The starting design is a 124-residue nanobody set against YafP, a putative N-acetyltransferase from Rhodobacterales. Every structure and outcome here is computed, and none rests on a binding measurement.

Target sequence: MPWLPVVHSADEDLWFFSTIVIPAENVWVARDGSDVAGFVSANEGWLNHLYVDPGYWRRGIGSELLSEARADADELQLWTFQRNTDARRFYAAHGFDECELTDGQDNEERTPDVRMVWVRRR

Starting nanobody, numbered sequentially rather than by an antibody scheme: QVQLQESGGGLVQAGESLRLSCAASGGTLRSYGLGWFRQAPGKEREFVASIRGRVDIIYAMDFVKGRFTISRDNSKNTLYLQMNSLKPEDTAVYYCAADPRGSRGYGASFFDYWGQGTQVTVSS

The two are predicted to dock like this:
């Protein structure tokens, strides 16, 4: 954390991320001992972040994080760039459908994105 | 059947710390979803924090973020709650709870096994 004068403990680093960096969102953090392996954040039906450290890929952590984030939800939606084919494939495999493609003129990156939606089935 | 017993509660001053422990017997907690709940007098039991998954996936409520840390030690078959910067409003009976099926959700109804509770009292 480059703007802090003292390095926090692993538990304080987790607290800092979940409390300071994303204060308005629900955050689930995957830990392997003292290491943060990944996290997911969601707010008001939007999945805003899903990150897995590359050293932890192919261990199912992304799927477990997503499962936690939607445990009490009936619907979640997200935006991802159209060029991010790995993310689109991941979310499609988890029951998200692509619902809206844009040319990206309204996003900060000015890059084509896609809105994907998951709805809990009975 | 898993049986849970909390310990580590007590009377402390505001700003101090406590560490609660929840020891399990009659089964391992290794594959269970685990959580801490609390109940103040006259209030419903409320969710505090949970730890689930093959790696520890941690979730905690906003009112305790930055102050409480949930963890577990599978070698000791024990769940922990480290409570720092305690406030009078943290006064409650604290319960550990276990969900053997990996259910999703944070309400008390998702947890099958419960401890007897340990009293935490924070004086101003």
């Amino acid at each position: 954390m480059p703007w802090l004068p003292v390095v926090h403990s692993a538990d304080e680093d987790l607290w800092f991320f979940s409390t300071i960096v994303i204060p308005a969102e629900n955050v689930w953090v995957a830990r392997d001992g003292s290491d943060v392996a990944g996290f997911v954040s969601a707010n008001e039906g939007w999945l805003n972040h899903l990150y897995v450290d590359p050293g932890y890929w192919r261990r199912g952590i992304g799927s477990e994080l997503l499962s936690e984030a939607r445990a009490d939800a009936d619907e979640l939606q997200l935006w991802t760039f159209q060029r991010n084919t790995d993310a689109r494939r991941f979310y499609a495999a988890h029951g998200f459908d692509e619902c809206e493609l844009t040319d990206g003129q309204d996003n900060e990156e000015r890059t084509p994105d896609v809105r994907m939606v998951w709805v809990r089935r009975r | 059947q898993v049986q849970l017993q909390e310990s580590g509660g007590g009377l402390v001053q505001a700003g101090e710390s406590l560490r609660l422990s929840c020891a399990a017997s009659g089964g391992t907690l290794r594959s269970y979803g685990l959580g801490w709940f609390r109940q103040a007098p006259g209030k419903e039991r409320e969710f505090v924090a949970s730890i689930r998954g093959r790696v520890d996936i941690i979730y905690a409520m906003d009112f305790v973020k930055g102050r409480f840390t949930i963890s577990r030690d599978n070698s000791k078959n024990t769940l922990y709650l480290q409570m720092n910067s305690l406030k009078p409003e943290d006064t409650a009976v604290y319960y550990c709870a276990a969900d053997p099926r990996g259910s999703r959700g944070y309400g008390a109804s998702f947890f099958d096994y419960w401890g007897q509770g340990t009293q935490v009292t924070v004086s101003s």

The nanobody sits across a target strand (N26 to D32) and a neighboring helix. In CDR2, D56 and I58 pair backbone to backbone with the strand, while I57 lies between strand and helix. The binder's R52, R54 and CDR3 residue R104 form salt bridges with the helix glutamates E64 and E68. Below, mutated residues always belong to the binder, and their partners to the target.

## Round 1: G53I, R54K, I57L, Y106V

G53 grazes E64, and R54 bridges to E64 and hydrogen-bonds to the R59 backbone. I57 rests on W28, A30, E64, L65 and E68, while Y106 hydrogen-bonds to W28 and E68.

The variant ranks far worse and has no reliable pose. Valine cannot make tyrosine's side-chain hydrogen bonds, and isoleucine may crowd the glycine's site, but the effects cannot be separated.

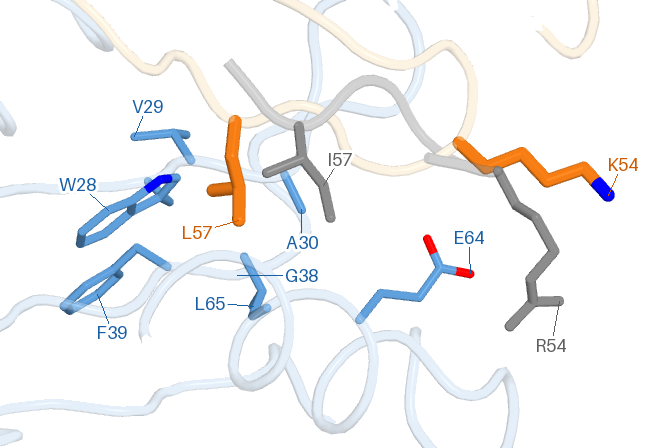
I57L and R54K on the earlier pose near target W28, A30, E64 and L65, with old side chains gray, new ones orange and target residues blue. Here and below, any dashes link polar atoms that lie close in one sampled model; only those that persist from model to model count as bonds in the text.

## Round 2: V55F

V55, in CDR2, touches only I61 on the helix.

Phenylalanine is predicted to boost binding, and this design becomes the incumbent. The ring keeps I61 and also reaches Y56 and R59 in the adjoining loop, probably covering surface that valine is too short to bury.

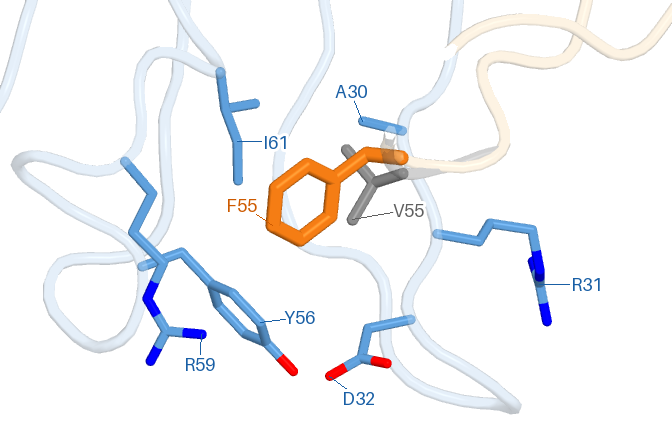
V55F with target Y56, R59 and I61.

## Round 3: R52Q

R52 lies against E68 and forms a salt bridge with it.

The mutant is a poorer predicted binder, and its placement is uncertain. Neutral glutamine gives up the charge pairing, which may matter in this version of the interface.

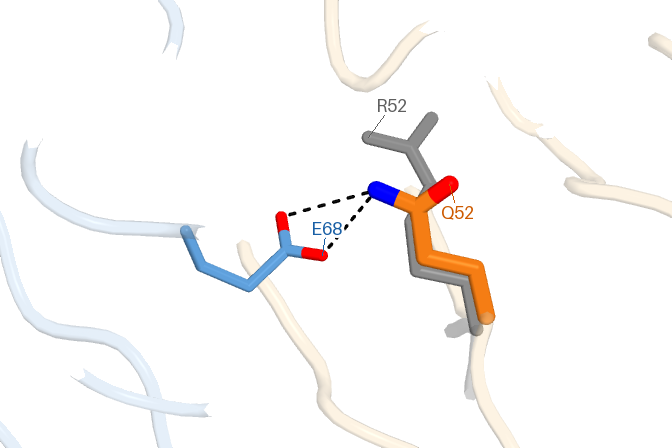
R52Q beside target E68.

## Round 4: R54K, F55D

In the incumbent, R54 hydrogen-bonds to the R59 backbone, and F55 covers Y56, R59 and I61.

By the model, this pair is far less likely to bind, and no convincing pose emerges. Aspartate replaces a greasy ring with a negative charge near an acidic helix, a plausible penalty, though the lysine may contribute.

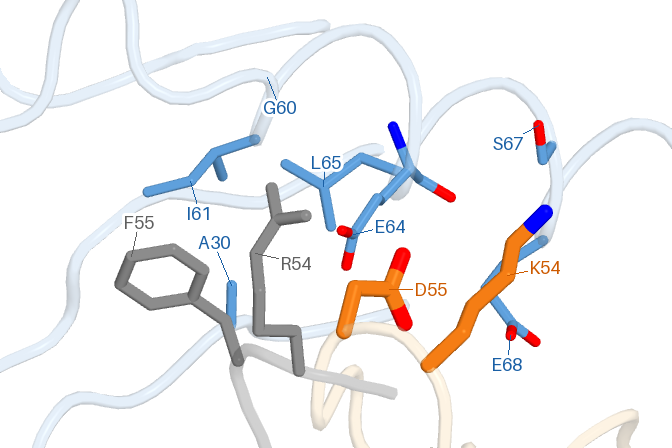
F55D and R54K on the earlier pose near target I61, E64 and E68.

## Round 5: I58T, R104G, G105R, Y106K

I58 pairs with the V29 backbone and leans on R31. In CDR3, R104 bridges to E68, G105 has no lasting contact, and Y106 hydrogen-bonds to W28 and E68.

Together these are predicted to boost binding greatly, and all are carried forward. T58 keeps the strand pairing and adds a hydrogen bond to R31. G104 only skims the target, but R105 and K106 both bridge to D72, and R105 also bonds to the A71 backbone. Framework K65 loses a hydrogen bond to the I22 backbone. Shifting positive charge toward D72 is a likely benefit, although no single mutation can take the credit.

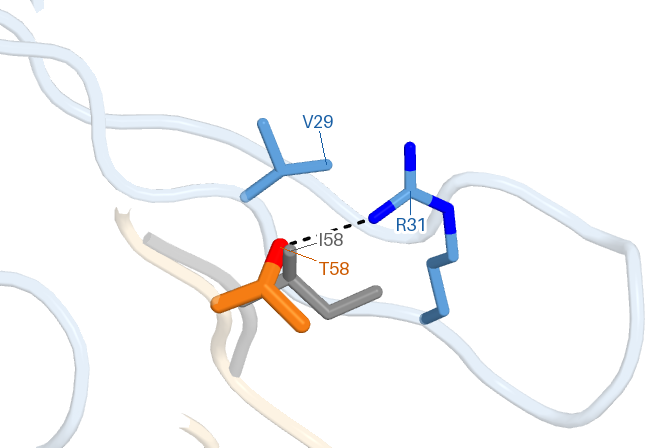
I58T with target V29 and R31.

## Round 6: R54S, F55I, I57E, R105Y

R54 and R105 bridge to E64 and D72, respectively. F55 now touches D32, R59 and I61 and pairs with the R31 backbone, while I57 still lies over W28, A30 and L65.

The result is a much poorer predicted binder that the model cannot place reliably. Both arginine charges are gone, and E57 would put an acid on a nonpolar patch flanked by glutamates.

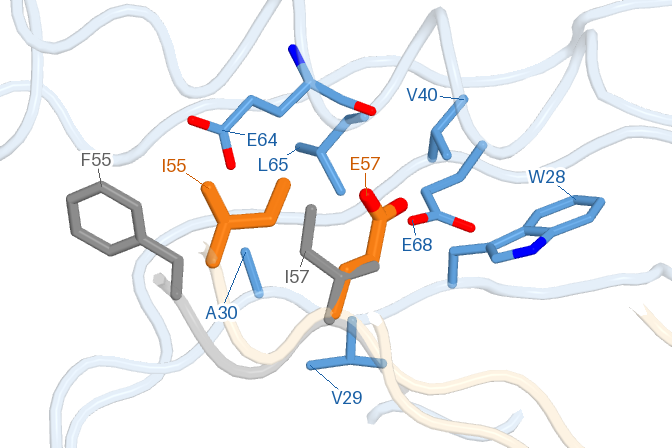
F55I and I57E on the earlier pose near target W28, A30, E64, L65 and E68.

## Round 7: R105S

R105 lies along A71 and D72, bonding to the backbone of the first and bridging to the second.

The ranking is essentially unchanged, and the incumbent keeps its arginine. Serine still hydrogen-bonds to D72, while the binder's K65 leaves V21 and bonds to the P23 backbone. The R105 salt bridge therefore looks dispensable, perhaps because K106 also serves D72.

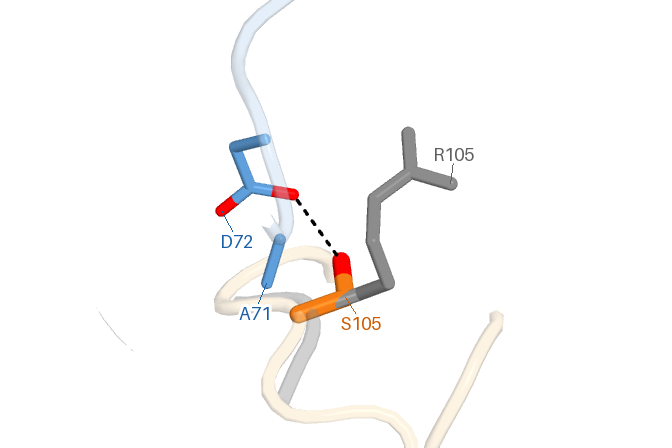
R105S with target A71 and D72.

## Round 8: R52L, I57M, G104Y, K106E

R52 bridges to E68 and K106 to D72. I57 fills the space between strand and helix, and G104 brushes E68, A71 and D72.

This combination ranks far worse, without a dependable pose. Charge reversal beside D72 is an obvious suspect, but leucine also leaves E68 short of a polar partner, and tyrosine may not fit at 104.

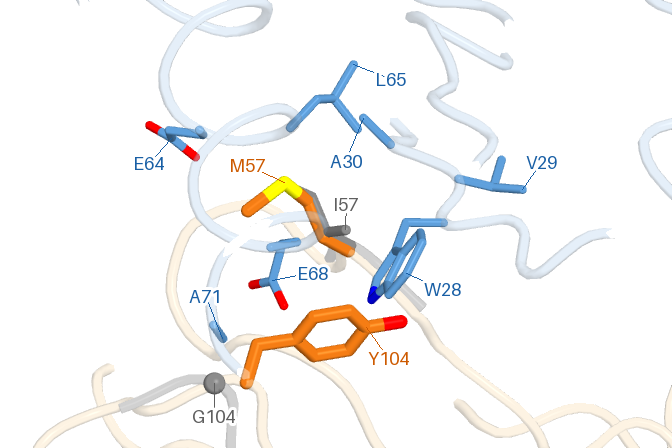
I57M and G104Y on the earlier pose near target W28, L65, E68 and A71.

## Round 9: F55V, K106Y

Both mutations restore starting residues. F55 contacts D32, R59 and I61, and K106 holds D72 through both backbone and side chain.

Binding is predicted to diminish sharply, and the pose is unresolved. Losing the ring fits round 2, though the lysine may matter too. Tyrosine's earlier contacts may depend on the original CDR3 around it.

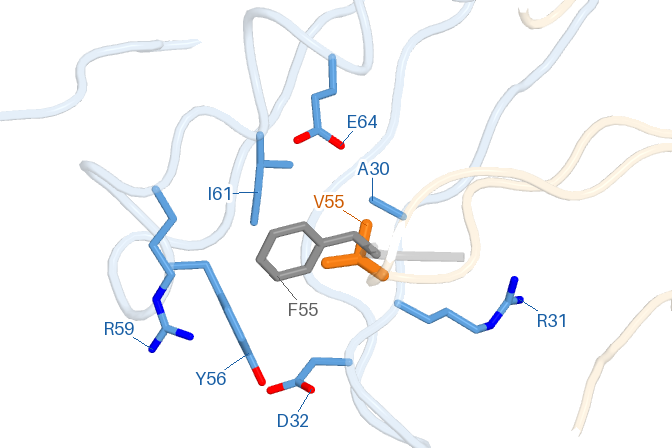
F55V on the earlier pose near target D32, Y56, R59 and I61.

## Round 10: D56Q, T58P, S103N, G104L

T58 hydrogen-bonds to R31 and the V29 backbone. The others make only glancing contact: D56 with V29 and R31, S103 with A71, and G104 with E68, A71 and D72.

The model finds this variant far less likely to bind and settles on no clear pose. Proline lacks a backbone NH and could disrupt the strand pairing, though it is not tested alone.

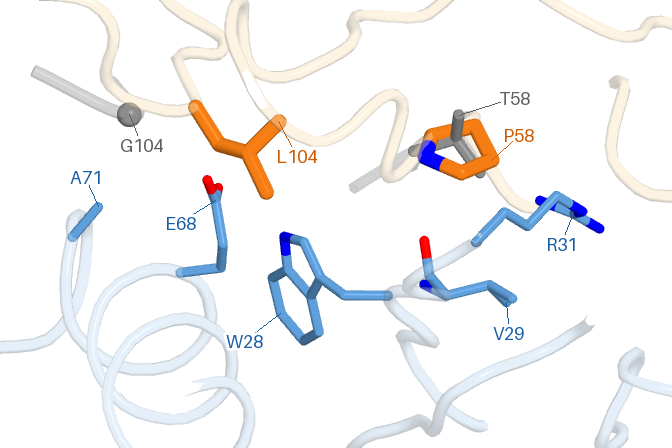
T58P and G104L on the earlier pose near target V29, R31, E68 and A71.

## Round 11: R54K, I57V

R54 engages E64 and the R59 backbone, and I57 sits on W28, A30, E64, L65 and E68.

These conservative mutations rank worse. V57 keeps the same neighbors, but K54 loses both arginine interactions. It makes a backbone hydrogen bond to E64 instead, as does F55, and the binder's K65 leaves V21. Arginine's branched tip may be needed to reach both partners, or valine may fill its site less completely.

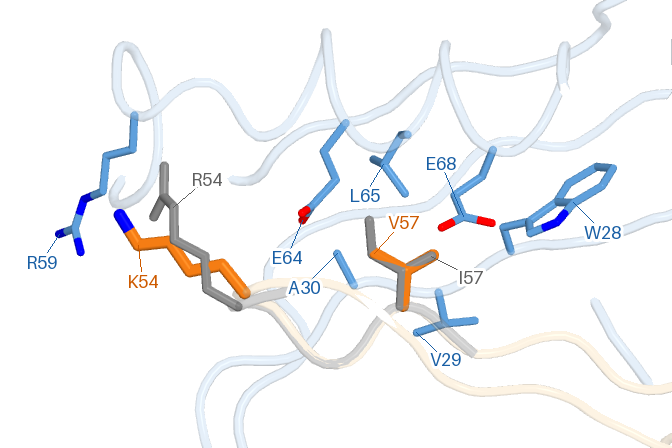
I57V and R54K with target W28, A30, R59, E64 and L65.

## Round 12: R54K, D56E, I57W, R105Y

R54 and R105 supply salt bridges to E64 and D72. D56 lightly touches V29 and R31, and I57 nestles against W28, A30 and L65.

The design is a far poorer predicted binder, with no trustworthy pose. Tryptophan may be too bulky between strand and helix, and the changes around it could add to the cost.

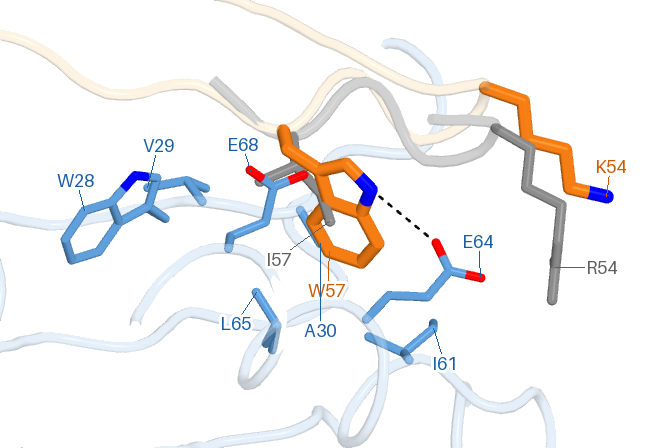
I57W and R54K with target W28, A30, I61, E64 and L65.

## Round 13: Y59V, S103F

Y59, at the end of CDR2, lies on N26 and W28 and hydrogen-bonds to N26. S103 just reaches A71.

The pair is predicted to diminish binding greatly, leaving the placement in doubt. Valine offers neither the ring nor the hydroxyl, although a clash from F103 is also possible.

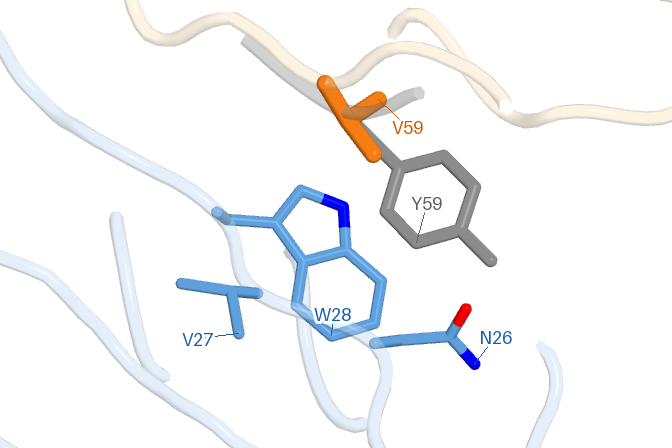
Y59V with target N26, V27 and W28.

## Round 14: I57R, Y59R

I57 and Y59 both rest on W28, with I57 extending to the helix and Y59 to N26.

This variant ranks far worse and yields no credible pose. Despite the nearby acids, arginines probably make poor replacements for side chains that bury nonpolar surface.

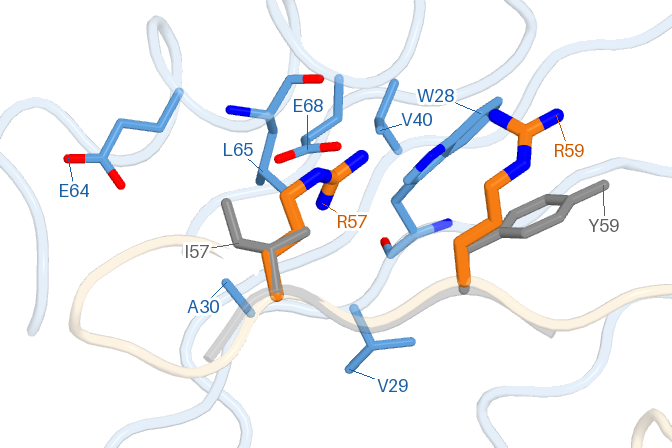
I57R and Y59R on the earlier pose near target W28, A30, E64, L65 and E68.

## Round 15: R52Q, G102Q

R52 bridges to E68, while G102 in CDR3 has no persistent target contact.

The variant is a better predicted binder and becomes the incumbent. Q52 lies against E68 and hydrogen-bonds to it, and Q102 stays clear of the target. R52Q alone ranked worse in round 3, so the difference may come from Q102 or from the round 5 mutations. The contacts do not settle it.

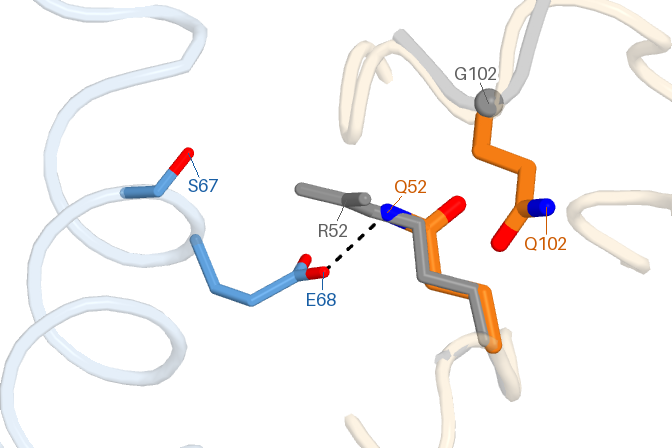
R52Q and G102Q with target S67 and E68.

## The resulting design and its site

The round 15 design is the best overall, ranking far better than the start with a confidently predicted interface. It carries R52Q, V55F, I58T, G102Q, R104G, G105R and Y106K.

Final sequence: QVQLQESGGGLVQAGESLRLSCAASGGTLRSYGLGWFRQAPGKEREFVASIQGRFDITYAMDFVKGRFTISRDNSKNTLYLQMNSLKPEDTAVYYCAADPRQSGRKGASFFDYWGQGTQVTVSS

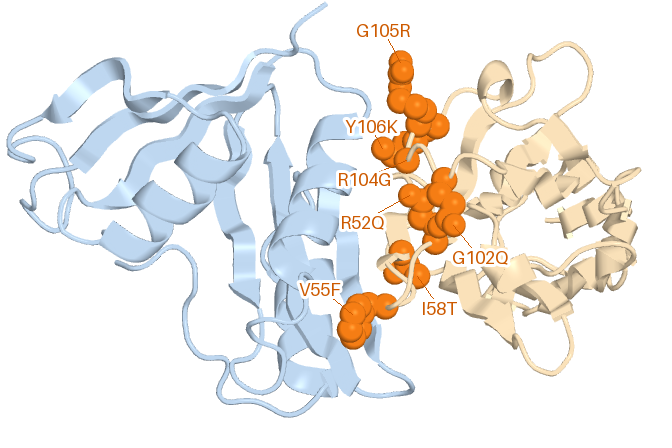
The whole final complex, with the target pale blue, the binder pale orange and side chains that differ from the start as orange spheres.

The predictions favor a CDR2 whose backbone pairs with the target strand, through binder positions 55 and 58 to R31 and V29. Around that pairing they favor phenylalanine at 55 against I61, isoleucine at 57 over W28, A30 and L65, and tyrosine at 59 on N26 and W28. Framework K65 adds hydrogen bonds to the target's P23 and E25 backbone.

The target's acids are best met by arginine at 54 for E64, lysine at 106 for D72, and a hydrogen-bond donor at 52 for E68, with glutamine or arginine preferred according to context. Position 105 accepts arginine or serine.

The predictions argue against charge or extra bulk at 57, acids at 55 or 106, proline at 58, and smaller side chains at 55 or 59. Most of these warnings come from combined mutations, so each is an inference.